Engineer: How does a binder hold a site where greasy side chains sit among positive charges? On human retinol-binding protein 1, it faces a hydrophobic helical patch and a loop phenylalanine, bordered by lysine and arginines.

The target sequence is: MPVDFTGYWKMLVNENFEEYLRALDVNVALRKIANLLKPDKEIVQDGDHMIIRTLSTFRNYIMDFQVGKEFEEDLTGIDDRKCMTTVSWDGDKLQCVQKGEKEGRGWTQWIEGDELHLEMRVEGVVCKQVFKKVQ

The starting 90-residue minibinder is: GYTEEEKKALKAEFEALAEESDHPVIKLLFEFLRDNVDNPNDYLEHGKNGYELLKKKGGNYTPDDVVAIFAEVLGLDEDDRKELKEELEQ

A model of the two together, with the target as the first chain:
């Protein structure tokens, strides 16, 4: 059975997020605000079509894409960049490459039991997030 | 804490403060307060004293005044306060 990320997920762990944002040149105010937020993830997966909603009391970030198809990602509200982004399967994990100004930008997402694991990377800096499934 | 009427007034005041500012970081900070007036994490209570002082200044606030408010709201340490002040002064 293929991996199904569909669900509503609440944040448990957010390690090194402020340094990840600093590597993206995010100003100190937004970094501190973002580090206080505990966004939920709402994911709908229909085959290779995937909608990932990152939801908080301040700003939401929505990805809506086809796995394997490059798209222009608009990161307004995060670091205000645009990337040419591709998300691909690597076994049971999603691998994302965000091509643009910053080197090594991307993320990896996978499931361990009822936990959603996310590793975000940019210019050698790594942020690790873990979410717990609640629906 | 604040009453529902006070929260409505604060939301309008934060929106006005955000709209009046030409500095994108100051605008961001007041937009955060505007959007989190009803937040159960009680961000407003943490910054209340600084915000009340800013109101007394009638729009003649300085970067130091903004740092004072948001240091309480965001829990900033000394290094963060220095960095925010530098950001606001450019």

Analyst: Structures and binding effects alike are computed here, not measured. At the start, the binder's second helix lays L28, L29 and F32 across target A29, L30, I33 and F58. On its fifth helix, D80 pairs with target K32, and E83 with target R22 and R31. Each candidate is compared with the working design, the best so far.

Engineer: Does L28A favour binding or disfavour it?

Analyst: The prediction disfavours it. Binder L28 rests against target A29, L30, I33 and F58, a patch that alanine only grazes. Lost hydrophobic contact is a likely cost, and gains elsewhere, including a salt bridge from binder E31 to target R59, do not appear to repay it.

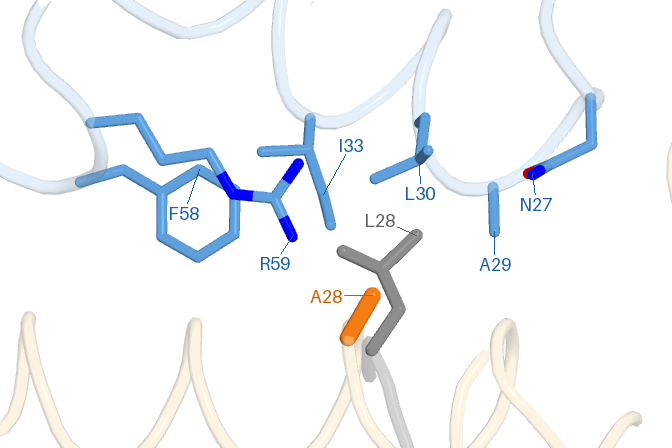
Binder L28A, with the old side chain gray and the new one orange, near target A29, L30, I33 and F58 in blue. These views use one predicted model apiece and draw its polar contacts as dashes; only those that persist from model to model count as bonds in the text.

Engineer: Should L28T count as a gain-of-binding edit?

Analyst: No, it is predicted to lose binding. Of leucine's partners on the target, the shorter, more polar threonine keeps only F58. Binder E31 again pairs with target R59, apparently without making up the difference, so leucine stays.

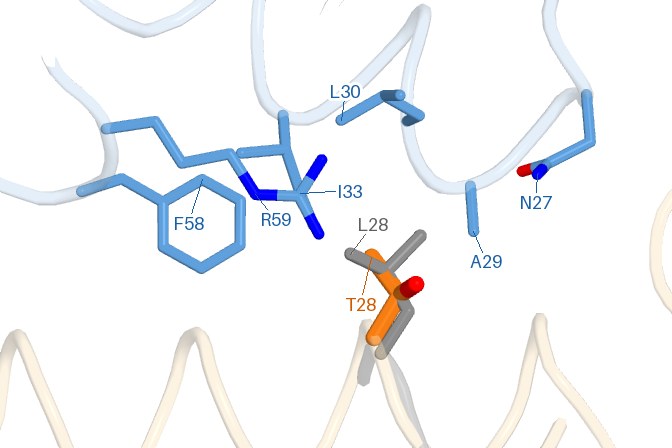
Binder L28T beside target A29, L30, I33 and F58.

Engineer: Does D35N improve affinity?

Analyst: No, predicted affinity drops. In the second helix, asparagine keeps aspartate's contact with target F58 and adds a hydrogen bond to its backbone, while binder L74 loses target K32. These mixed changes do not clearly explain the drop.

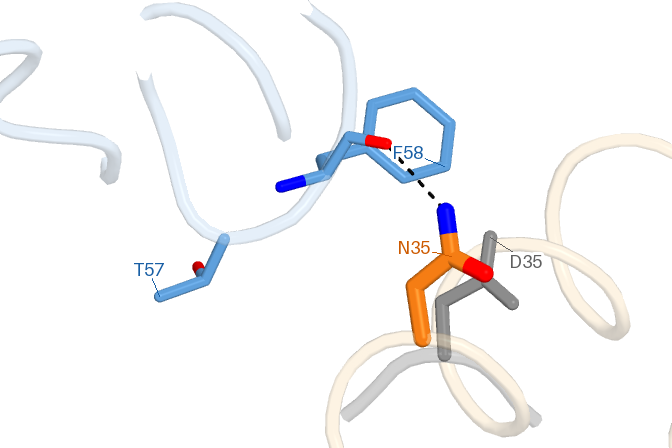
Binder D35N with target T57 and F58.

Engineer: Does L44K+V73A+D80E+E87Y weaken or strengthen the grip?

Analyst: It greatly weakens the modelled grip. Binder position 44, in the third helix, has no steady contact either way, and V73A removes a faint loop contact with target L36. Binder E80 keeps the bridge to target K32, and Y87 settles against target N27. Elsewhere, binder L28 loses target A29, and D35 loses target F58. No single edit can be blamed.

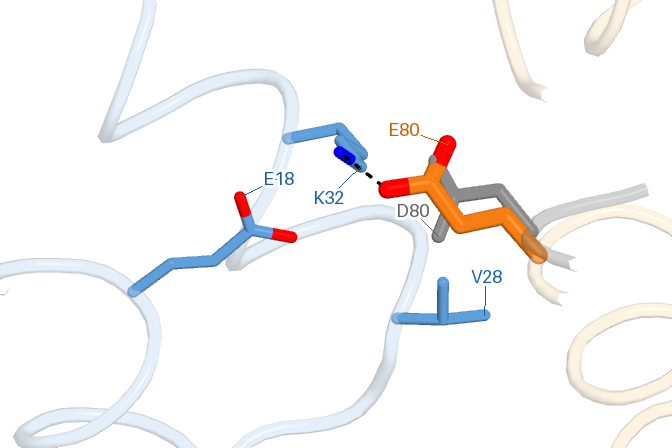
Binder D80E with target E18, V28 and K32.

Engineer: Should I prioritize E72P when choosing binders to make?

Analyst: Yes, predicted binding rises, and E72P enters the working design. Neither residue at this loop position holds a contact with the target. Proline may restrict the loop helpfully, but that is an inference.

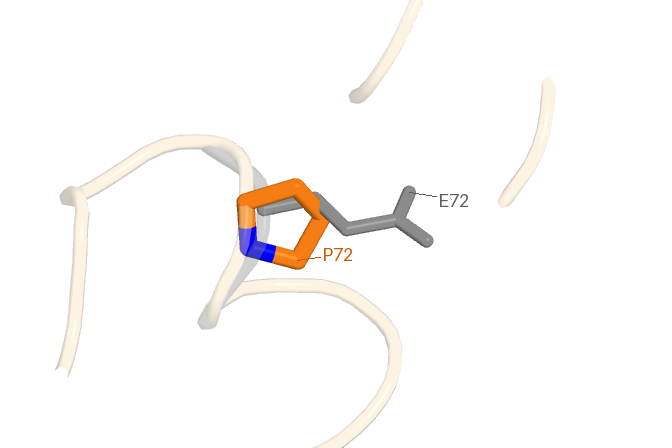
Binder E72P, with no target residue close enough to draw.

Engineer: Where does L28A+Y43L+H46F+E87Y land relative to the working design?

Analyst: Far below it in predicted binding. Binder A28 only skims the hydrophobic patch, and Y43L gives up a loop contact with target L36. Position 46, in the third helix, stays off the interface, while position 87 meets target N27 before and after. The packing losses plausibly add up, though their shares are unknown.

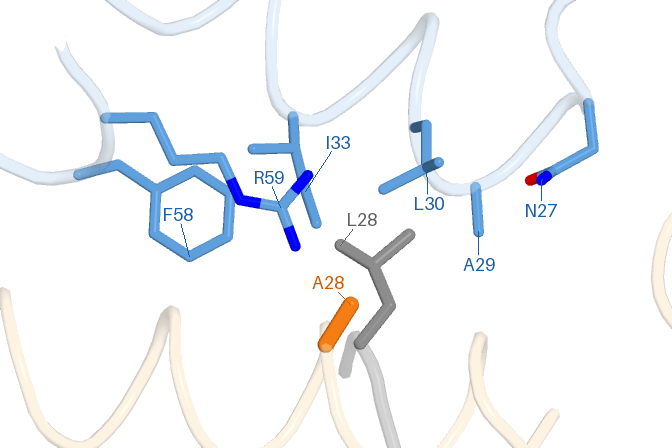
Binder L28A facing target A29, L30, I33 and F58.

Engineer: Is binding favoured or disfavoured by E6G+P24E+D35N+D80E?

Analyst: Disfavoured, in the model. Binder positions 6 and 24, in the first and second helices, make no lasting target contact. N35 trades packing against target F58 for a hydrogen bond to the target T57 backbone, and E80 keeps its salt bridge. Binder F32 shifts from target F58 to L36, while binder N36 and Y43 lose their holds on target T57 and L36. That rearrangement may be the cost.

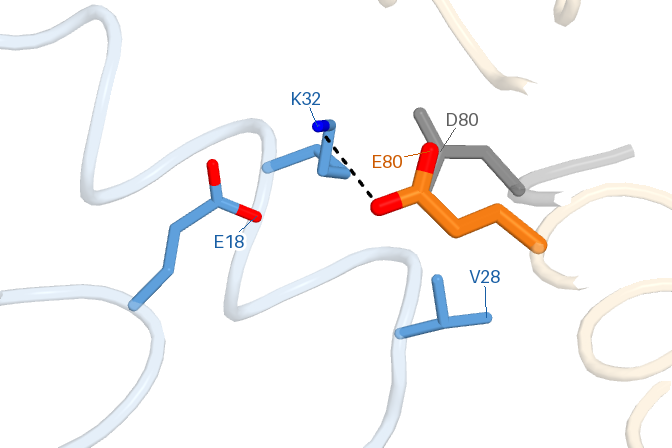
Binder D80E near target E18, V28 and K32.

Engineer: Is G1Q+I26V+D35N+P40F a gain-of-binding candidate?

Analyst: No, computed binding is about neutral, and the working design stands. Binder positions 1 and 26 remain off the interface, and loop residue F40 brushes target L37 and T57. Binder N35 lies against target F58 and bonds to its backbone, while Y43 loses target L36. Since D35N alone fares worse on the starting design, other changes may offset it here.

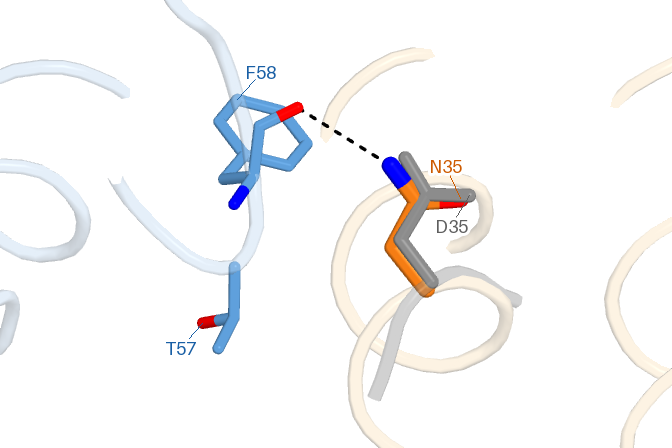
Binder D35N beside target T57 and F58.

Engineer: Can you tell me whether L28D improves affinity?

Analyst: Predicted affinity is about steady, so leucine remains. Aspartate keeps packing only against target L30, but forms a salt bridge with target R59, as does binder E31. Binder Y43 also gains a hydrogen bond to the target L36 backbone. Unlike alanine or threonine, aspartate can pair with the charge at the patch's edge, which may compensate for lost packing.

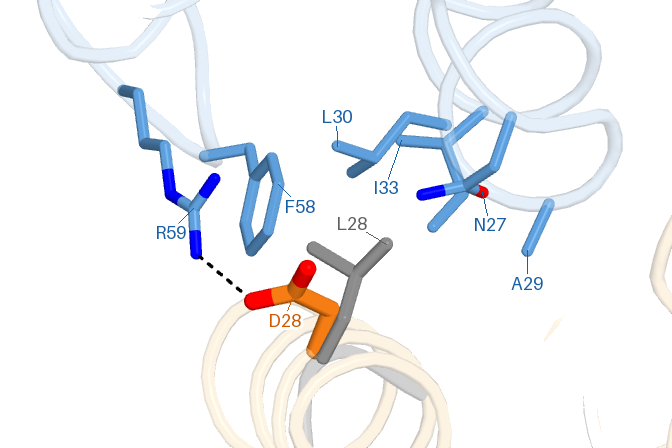
Binder L28D with target L30, I33, F58 and R59.

Engineer: Does N39S loosen or tighten the grip?

Analyst: It tightens the predicted grip and is carried forward. Binder N39, in a loop, bonds to target T57 in the starting design, but has no steady contact in the working design, and neither does serine. Binder L74 gains packing against target I33, so the benefit may be indirect.

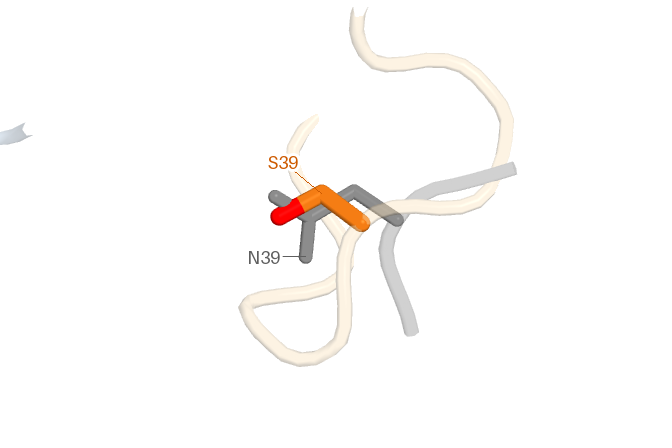
Binder N39S, with no target residue near enough to show.

Engineer: Does L28I deserve priority?

Analyst: Not particularly, as expected binding is essentially unchanged, and the edit is not kept. Isoleucine replaces leucine's close packing with glancing contacts to target N27, I33, F58 and R59. The contacts do not explain this tolerance, though keeping the same hydrophobic bulk may matter.

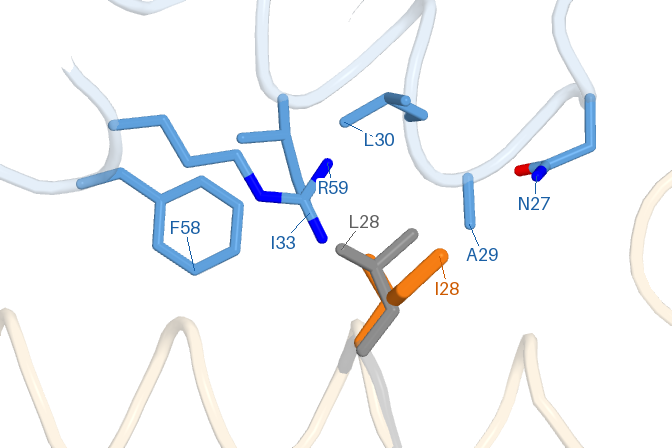
Binder L28I among target N27, I33, F58 and R59.

Engineer: Where does L28A+E31K+F32L+P63A stand against the working design?

Analyst: Far below it in predicted binding. The model cannot place this binder reliably, so its new contacts are unknown. The edits shrink both L28 and F32, which cover target I33 and F58, reverse a neighbouring charge, and replace a fourth-helix proline outside the interface. Erosion of the hydrophobic centre is a reasonable but unisolated explanation.

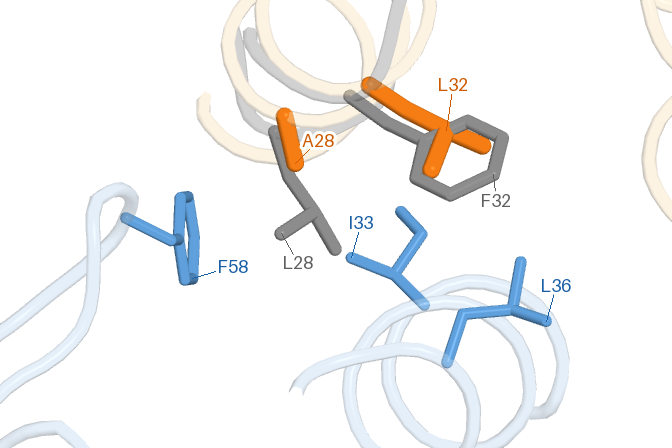
Binder L28A+F32L near target I33, L36 and F58, with the old binder laid onto the new pose.

Engineer: Does V25M+L28Q+N36H+D80E favour binding or work against it?

Analyst: It works strongly against predicted binding. Binder M25 packs more closely against target N27 and A29, H36 keeps the hydrogen bond to target T57 and adds packing there and on F58, and E80 retains its bridge. But Q28 only grazes the hydrophobic patch, and binder D35 and L74 lose target F58 and I33, respectively. Gains at the edges may not cover these losses.

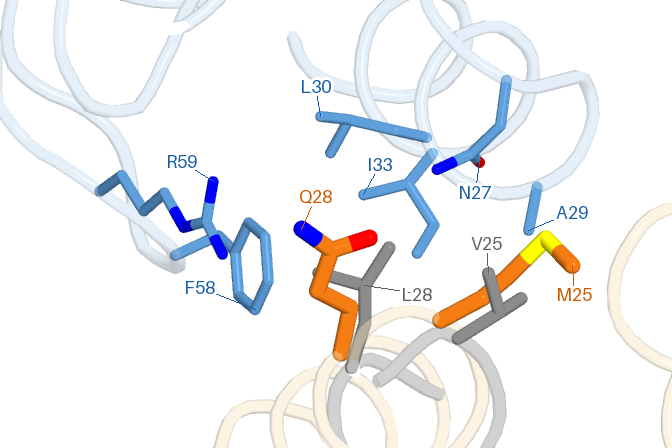
Binder V25M+L28Q with target N27, A29, L30, I33 and F58.

Engineer: Should G1P+A16E+E31R+N36Q be considered a gain of binding?

Analyst: Yes, a slight predicted gain, and all four edits join the working design. Binder positions 1 and 16 have no steady target partner. In the second helix, binder R31 brushes target F58 as glutamate does, and Q36 preserves the hydrogen bond to target T57. Nothing in the contacts singles out a cause.

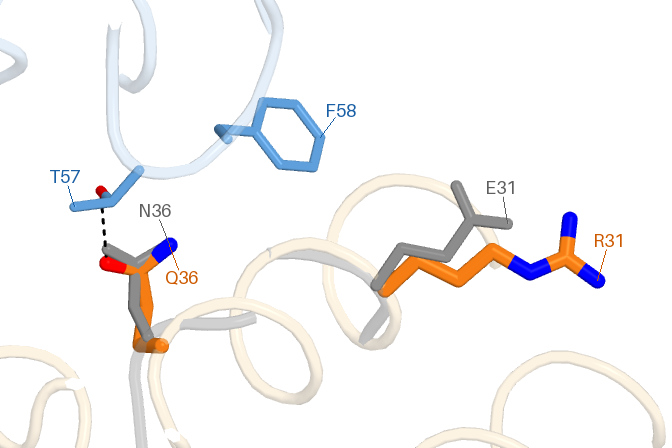
Binder E31R+N36Q with target T57 and F58.

Engineer: Does affinity improve with E83L?

Analyst: No, computed affinity holds about level, and glutamate stays. Leucine gives up the salt bridges to target R22 and R31 but still rests on target V28. Those bridges may bring little net benefit, since charged groups must shed water to pair.

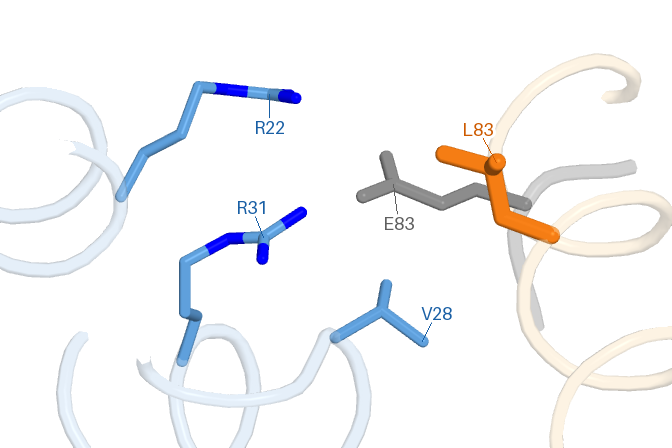
Binder E83L with target R22, V28 and R31.

Engineer: Does E13M weaken or strengthen the hold on the target?

Analyst: It strengthens the predicted hold and is kept. Neither side chain at this first-helix position steadily touches the target, but binder F32 gains contact with target L36. Methionine might adjust how the binder's helices sit together, though the contacts cannot establish that.

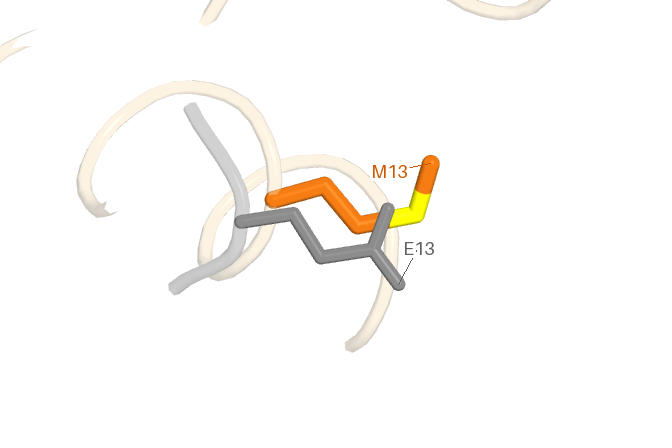
Binder E13M, with no target residue within drawing range.

Engineer: Which design is best overall?

Analyst: The one carrying G1P+E13M+A16E+E31R+N36Q+N39S+E72P. Its predicted binding is far better than the start's, and its interface is modelled with confidence.

Its sequence is: PYTEEEKKALKAMFEELAEESDHPVIKLLFRFLRDQVDSPNDYLEHGKNGYELLKKKGGNYTPDDVVAIFAPVLGLDEDDRKELKEELEQ

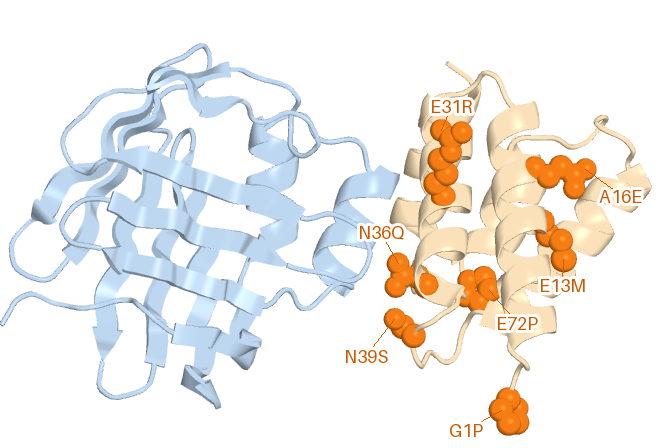
The final complex, with the target pale blue, the binder pale orange, and side chains that differ from the start as orange spheres.

Engineer: What does this target want from a binder?

Analyst: The predictions favour a bulky hydrophobic centre, with binder L28, L29 and F32 over target A29, L30, I33 and F58, and Y43 against target L36. Position 28 tolerates isoleucine, or aspartate paired with target R59. Beside it, the favoured design has D35 against target F58 and an amide at position 36 bonding to target T57.

Binder leucines 74, 76 and 84 cover target K32, I33 and V28, and an acid at position 80 pairs with target K32. Position 83 accepts glutamate or leucine against target V28. The clearest predicted gains come from binder M13, S39 and P72, none of which steadily touches the target, so supporting positions deserve attention. The predictions argue against alanine or threonine at position 28, D35N alone, and combinations that thin the hydrophobic centre, even when they add contacts elsewhere.